Mutating a nanobody against UPF0122 protein J5906_01910

The target was the UPF0122 protein J5906_01910 from Acidaminococcaceae.

Target sequence: MAANDFNDRIRFGSLYETYGALLTKKQQQCLELYFCEDCSLAEVAEEMQVSRQAVHDLLKRVEQTLEHYEKILGFLLRMEKTRKLTEEAEAILDRAEKKQDYKELNRLREILVKLQETQES

Starting nanobody, numbered sequentially rather than by an antibody scheme: EVQLVESGGGVVQPGGSLRLSCAASGFGSRKLSSYWYRQAAGIERELIASISSKGFKAYADSVKGRFTISRDNSENTMYLQMNSLRAEDTGLYYCVKNVPSGNGPGNYREVWGQGTLVTVSS

Modelled complex:
């Protein structure tokens, strides 16, 4: 069963944001009823005209499919690395502009190299 | 510049309810991945609820069933409905949003509000 743990549910949401367009409409409907509309398994099953076990199995398969896409493509991981590096770079630039203090330029150069590596891997 | 302002905190008795609001202003804040954190004195901040850009909701076990996260896209406002409040819910509550911070995929940063204080007095 997908996303019973809080952190797993947050990750599953991120995977859906990243790869959800690759899922079938039936898969998207199931996820949205369960995770976005807070329907129970029984309520999803009623809406989709299937058994509760079929909903459970569908959610599990979709989770596995999304994790598989991420294992191969790594878009979510790369986006998160890029976000953190960009955020640090912007903070360095803001401090340099406000304080007229350029001590952190070597760190900024390191960040630019790391951003290039993230795009290439 | 995106700014977040929390409101709705206050003093409430155990078993009571509060509704926190997080108003966002500035660049493109609607339908962003958004979060509520809380921090009690002397404790690390705790992520308690989230809502993704596509509306996926998640809750920490400590608040599940009692708290509800929601969003009003027409007013750029996120809410946290807190029911059945307990003394351990006392703390400073922050809203956080992932805001686009530049060009290209993956260019987001976390923007934090200043926090709103919730006190559940016994």
């Amino acid at each position: 069963m997908a996303a019973n743990d809080f952190n797993d549910r947050i990750r599953f949401g991120s995977l859906y944001e990243t790869y959800g367009a690759l899922l079938t409409k039936k898969q998207q409907q199931c996820l949205e009823l369960y995770f976005c509309e807070d329907c129970s398994l029984a309520e999803v099953a009623e809406e989709m005209q299937v058994s509760r076990q079929a909903v459970h199995d569908l959610l599990k398969r979709v989770e596995q499919t999304l994790e598989h896409y991420e294992k191969i493509l790594g878009f979510l991981l790369r986006m998160e690395k890029t976000r953190k590096l960009t955020e640090e770079a912007e903070a360095i630039l803001d401090r340099a502009e406000k304080k007229q203090d350029y001590k952190e330029l070597n760190r900024l150069r390191e960040i630019l190299v790391k951003l290039q590596e993230t795009q290439e891997s | 510049e995106v700014q977040l302002v929390e409101s709705g905190g206050g003093v409430v008795q155990p078993g009571g309810s509060l509704r926190l609001s997080c108003a966002a202003s500035g660049f493109g804040s609607r339908k962003l991945s958004s979060y509520w954190y809380r921090q009690a004195a002397g404790i690390e901040r705790e992520l308690i609820a989230s809502i993704s850009s596509k509306g996926f909701k998640a809750y920490a076990d400590s608040v599940k069933g009692r708290f509800t996260i929601s969003r009003d896209n027409s007013e750029n406002t996120m809410y946290l409905q807190m029911n059945s409040l307990r003394a351990e819910d006392t703390g400073l509550y922050y809203c956080v949003k992932n805001v686009p911070s530049g060009n290209g995929p993956g260019n987001y940063r976390e923007v934090w509000g200043q926090g709103t204080l919730v006190t559940v007095s016994s």

None of these binders was made or assayed, so every structure and every effect on binding is a prediction.

1. Once the Ser101 to Arg mutation was introduced in CDR3, the nanobody became a tighter predicted binder. Serine had only grazed the target's Glu90. Arginine lay against target residues Thr86, Glu87 and Glu90 and formed a salt bridge with Glu90, while the binder's Phe56 picked up a contact with target Leu31. A long, positive side chain probably suited this acidic stretch of helix, which serine could hardly reach. This design became the baseline, the best so far and the parent for the next round.

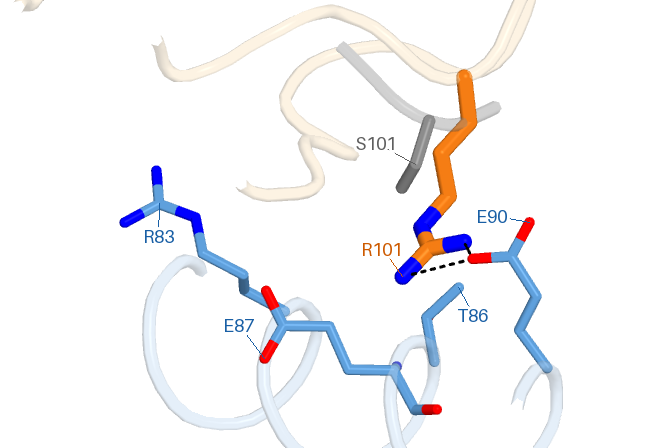
Ser101 to Arg, with the old side chain in gray, the new one in orange, and target residues Arg83, Thr86, Glu87 and Glu90 in blue. These views use one predicted model apiece and draw its polar contacts as dashes; the text goes by what most predictions agree on, which may be fewer bonds.

2. Next came Ser52 to Phe in CDR2, and its computed consequence for complex formation was a gain. Although Ser52 had hydrogen-bonded to target Glu17 in the starting design, it had no stable contact in the baseline. The new ring settled against the target's Ile10, Gly13 and Ser14. Glycine leaves room on a helix surface, and covering that spot likely outweighed the contacts lost elsewhere: binder Phe56 with target Leu31 and Cys36, and binder Arg101 with target Glu87. Phe52 was carried forward alongside Arg101.

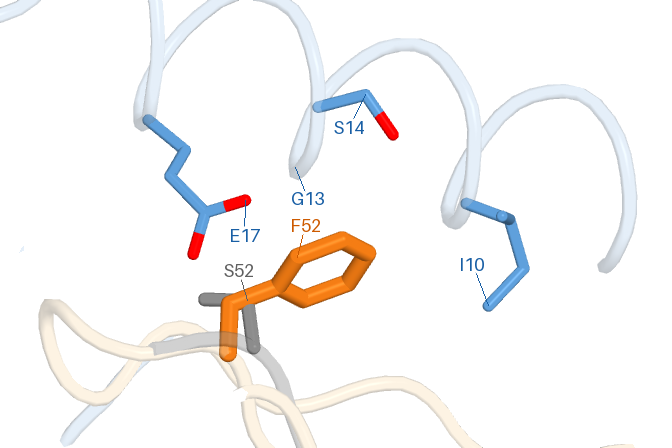
Ser52 to Phe, with target residues Ile10, Gly13, Ser14 and Glu17.

3. Carrying Asn107 to Val, the nanobody was predicted to bind much like the baseline. Neither side chain made a lasting contact with the target from this CDR3 position, so exchanging a polar amide for a branched hydrophobic group apparently gave the interface nothing to respond to. Asn107 stayed.

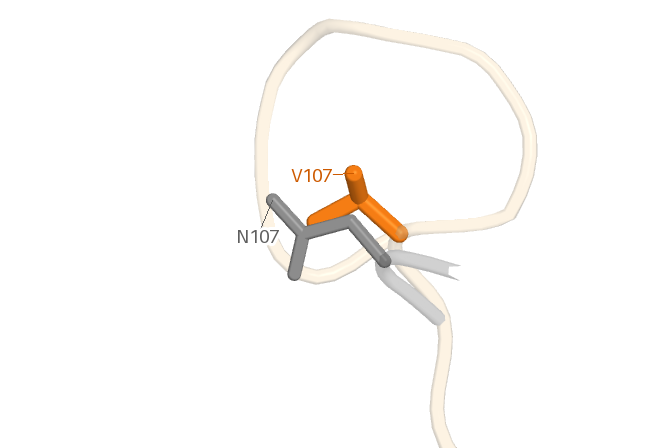
Asn107 to Val, with no target residue near enough to be drawn.

4. With Lys54 to Asp in CDR2, the binder was expected to grip the target far worse. Lysine had rested against the target's Tyr16 and Glu17. The variant could not be placed on the target with confidence, so there were no reliable new contacts to compare. A plausible reading is that aspartate removed the long chain used for packing and brought a negative charge close to that of Glu17. The baseline kept Lys54.

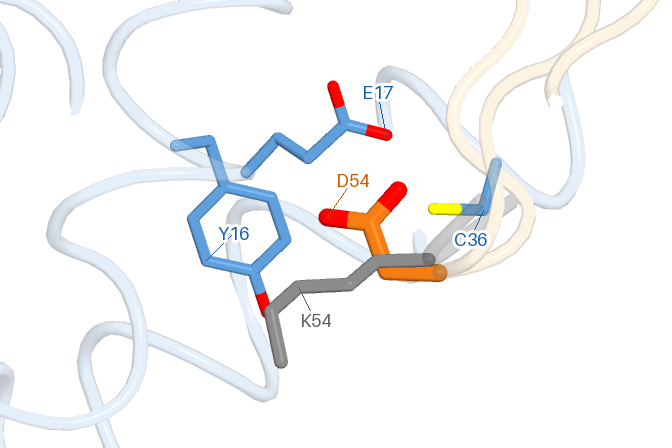
Lys54 to Asp, overlaid on the earlier design's pose, with target residues Tyr16, Glu17 and Cys36.

5. As for Phe56 to Leu, also in CDR2, modelled binding was essentially unaffected. Phenylalanine had contacted the target's Arg9, Phe12, Gly13 and Phe35. Leucine held on to all of these except Arg9, and the binder's Ala58 gained a contact with target Ile10. This suggested that a sizeable hydrophobic side chain could serve this largely nonpolar patch without being aromatic. With no advantage to the swap, Phe56 remained.

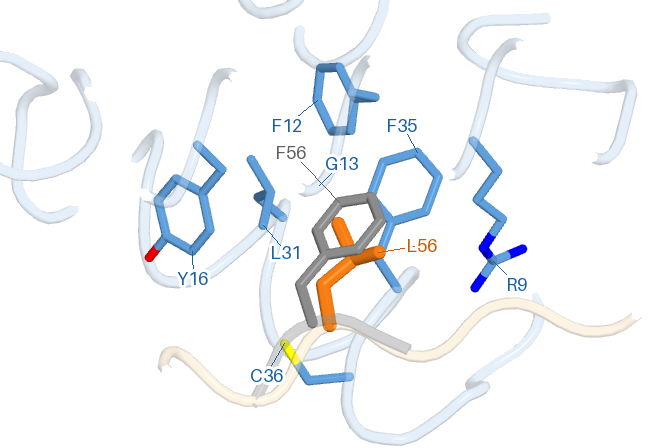
Phe56 to Leu, among target residues Arg9, Phe12, Gly13, Tyr16, Leu31, Phe35 and Cys36.

6. The mutation in this round was Ala58 to Ser in CDR2, and the predicted hold on the target was looser. Alanine had sat against the target's Phe6 and Arg9, whereas serine kept only Phe6. A hydroxyl is costly to take out of water unless it finds a hydrogen-bond partner, and none appeared on the target, which may be why the plain methyl group did better. Ala58 was retained.

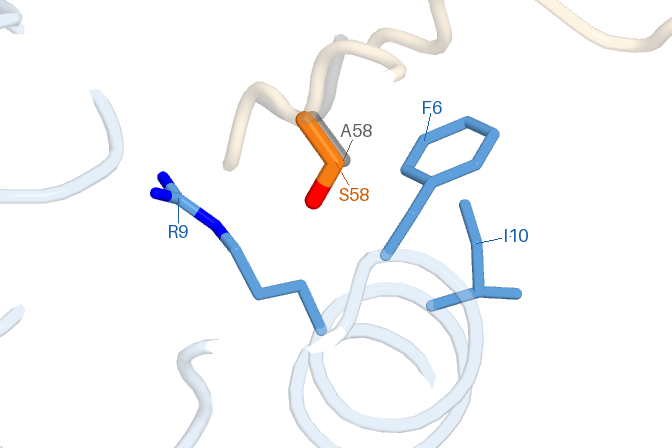
Ala58 to Ser, with target residues Phe6, Arg9 and Ile10.

7. Once Lys57 to Val went into CDR2, the nanobody became a weaker binder in the prediction. Lys57 had made a salt bridge with target Asp38, a backbone-to-backbone hydrogen bond with target Phe35, and another backbone hydrogen bond to target Arg9. Valine preserved only the bond to Arg9. Losing the charge pair and the main-chain link probably cost more than a new contact between binder Phe56 and target Cys36 returned. The mutation was dropped.

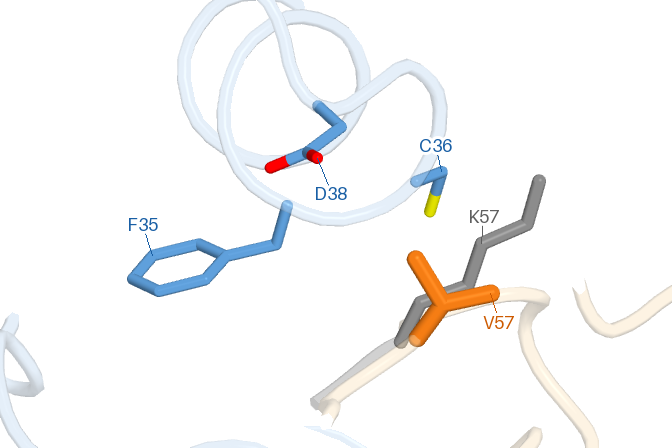
Lys57 to Val, with target residues Phe35, Cys36 and Asp38.

8. Carrying Gly28 to Thr in CDR1, the design was about level with the baseline in computed binding. Neither glycine nor threonine engaged the target in any steady way. Threonine adds bulk and restricts the backbone, but this part of the loop seemed to tolerate both. Gly28 was left in place.

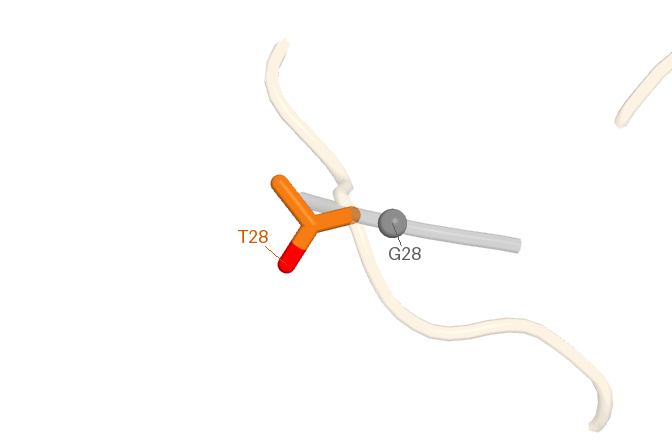
Gly28 to Thr, with no target residue within drawing range.

9. With Ser53 to Pro in CDR2, the binder was predicted to grip the target far better. Serine had hydrogen-bonded to target Glu17 through both its backbone and its side chain. Proline, which can donate neither bond, packed against Glu17 instead, and the backbone of binder Lys54 took up a hydrogen bond to that glutamate. Binder Phe56 also regained target Leu31, while the hydrogen bonds from binder Ser33 to target Glu17 and from the binder's Lys57 backbone to target Arg9 disappeared. The loop may have found a better seat on the helix, although the contacts alone did not explain so large a gain. Pro53 joined the baseline.

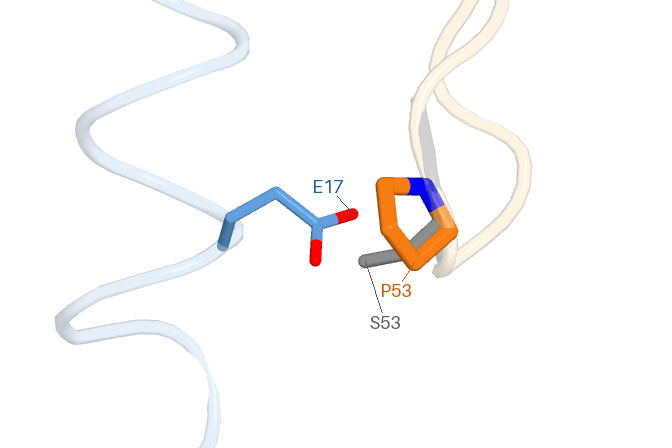
Ser53 to Pro, beside target residue Glu17.

10. In the case of Tyr59 to Ile in CDR2, predicted binding hardly moved. Tyrosine had only brushed the target's Phe6 and Asp38, and isoleucine brushed Phe6 alone. Such marginal contacts presumably contributed little with either side chain, and Tyr59 stayed.

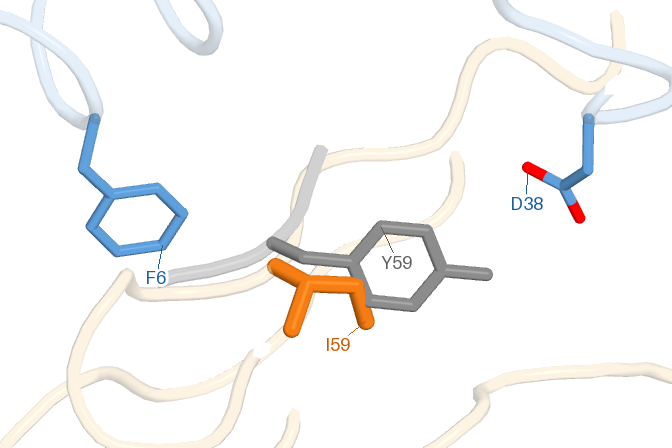
Tyr59 to Ile, with target residues Phe6 and Asp38.

11. Here the mutation was Phe52 to Gly, and the modelled hold on the target was far looser. The CDR2 ring had covered target residues Ile10, Gly13, Ser14 and Glu17, while glycine managed only a glancing contact with Glu17. The binder's Arg101 also came away from target Thr86. Together with round 2, this pointed to a need for bulk over that face of the helix, which neither serine nor glycine could supply. Phe52 was kept.

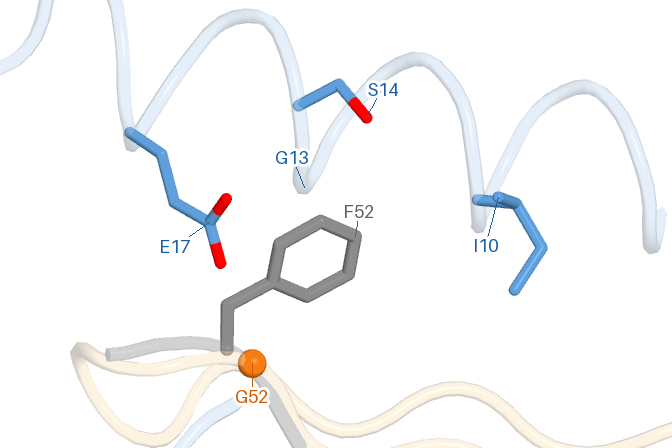
Phe52 to Gly, with target residues Ile10, Gly13, Ser14 and Glu17.

12. Once Pro53 to Gly was introduced, predicted binding became neither appreciably tighter nor weaker. Glycine replaced proline's packing against target Glu17 with a backbone hydrogen bond to it, and the binder's Glu110 came near the like-charged target Glu87. Because the most flexible residue did about as well as the most constrained, loop stiffening was unlikely to be the whole explanation for round 9. What the two share is a compact shape with no polar side chain. The baseline kept Pro53.

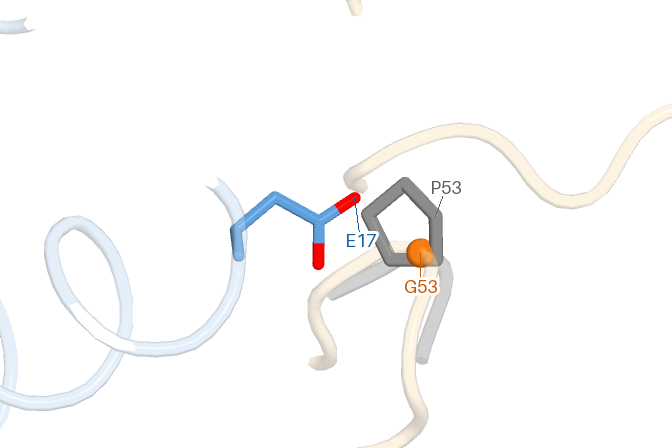
Pro53 to Gly, beside target residue Glu17.

13. Carrying Pro53 to Lys, the nanobody was expected to be a weaker binder than the baseline. Lysine lay against target Glu17, as proline had, and added a backbone hydrogen bond to it, but no salt bridge formed despite the opposite charges. Those contacts did not account for the loss. Possibly a long, charged side chain was harder to accommodate at this point in CDR2 than proline or glycine. The mutation was not adopted.

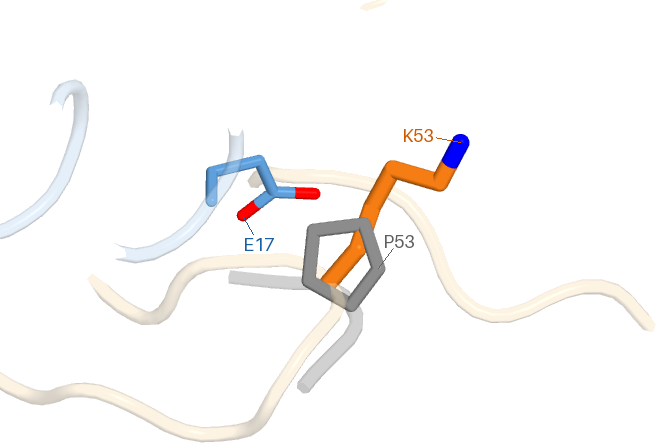
Pro53 to Lys, beside target residue Glu17.

14. With Phe56 to Lys, the binder's computed grip on the target was far worse. In this baseline the CDR2 phenylalanine nestled among target residues Arg9, Phe12, Gly13, Tyr16, Leu31 and Phe35. No trustworthy bound arrangement emerged for the lysine variant. The likely trouble was burying a positive charge in a mostly hydrophobic patch, with the target's Arg9 close by. Phe56 stayed.

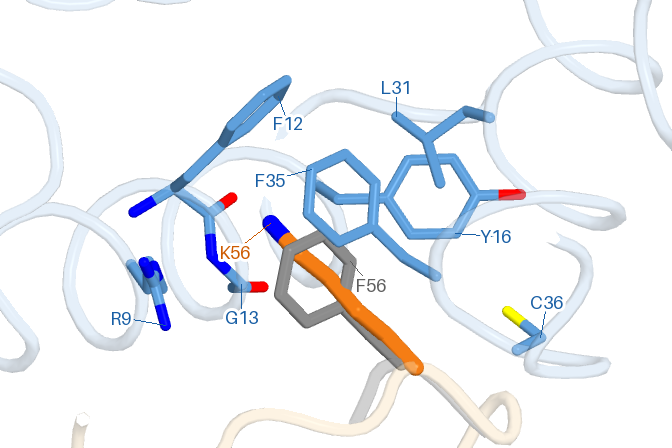
Phe56 to Lys, overlaid on the earlier design's pose, with target residues including Arg9, Phe12, Tyr16, Leu31 and Phe35.

15. When it came to Phe56 to Tyr, predicted binding suffered. Tyrosine kept the packing against target Phe12, Gly13, Tyr16 and Phe35, traded packing against target Arg9 for a hydrogen bond to its backbone, and lost target Leu31. Since leucine had been tolerated and lysine had not, the simplest inference was that this site disfavored polar groups, even one that found a hydrogen-bond partner. Phe56 was retained.

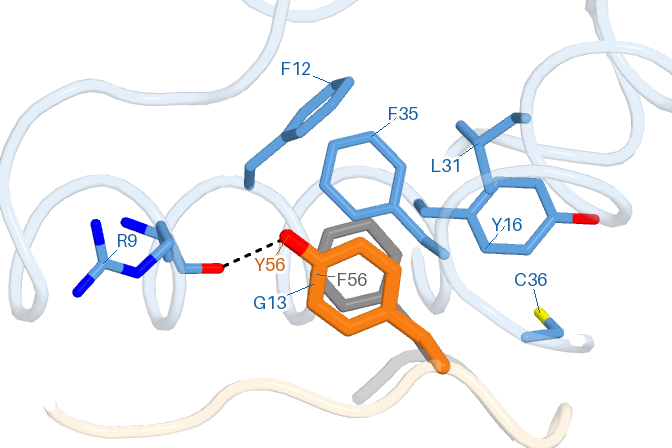
Phe56 to Tyr, among target residues Arg9, Phe12, Gly13, Tyr16, Leu31, Phe35 and Cys36.

The best design overall was the one from round 9, combining Ser101 to Arg, Ser52 to Phe and Ser53 to Pro. It was predicted to bind far better than the starting nanobody, and its interface was modelled with confidence.

Final sequence: EVQLVESGGGVVQPGGSLRLSCAASGFGSRKLSSYWYRQAAGIERELIASIFPKGFKAYADSVKGRFTISRDNSENTMYLQMNSLRAEDTGLYYCVKNVPRGNGPGNYREVWGQGTLVTVSS

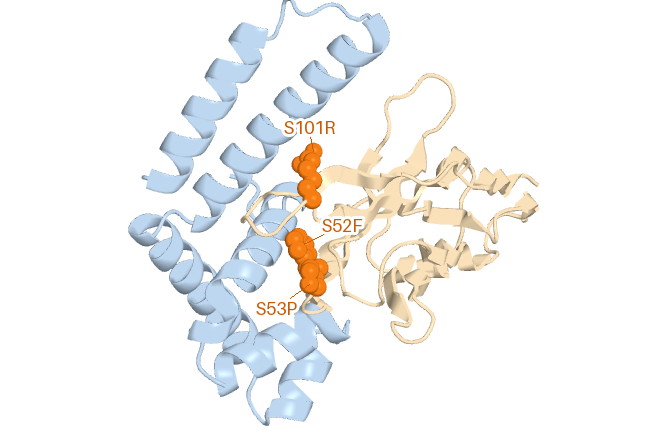
The whole final complex, with the target in pale blue, the binder in pale orange, and the side chains that differ from the start as orange spheres.

For this target, the predictions favored an interface carried mainly by the binder's CDR2. That meant a bulky phenylalanine at 52 over target Gly13, a compact proline or glycine at 53 beside target Glu17, and a nonpolar phenylalanine or leucine at 56 against target Phe12 and Phe35. They also favored lysine at 54 along target Tyr16 and Glu17, lysine at 57 paired with target Asp38, and a small, nonpolar alanine at 58 against target Phe6 and Arg9. In CDR3, they preferred a long, positive arginine at 101 reaching target Glu90.

Other contacts in the final model were never probed: binder Leu47 and Ala60 on target Phe6, binder Pro105 on target Phe75 and Met79, and binder Tyr108 on target Arg83. The mutations tried at binder positions 28, 59 and 107 made little predicted difference. The changes the predictions argued against were a small residue at 52, lysine at 53, an acidic residue at 54, polarity or charge at 56, loss of the lysine at 57, and a hydroxyl at 58.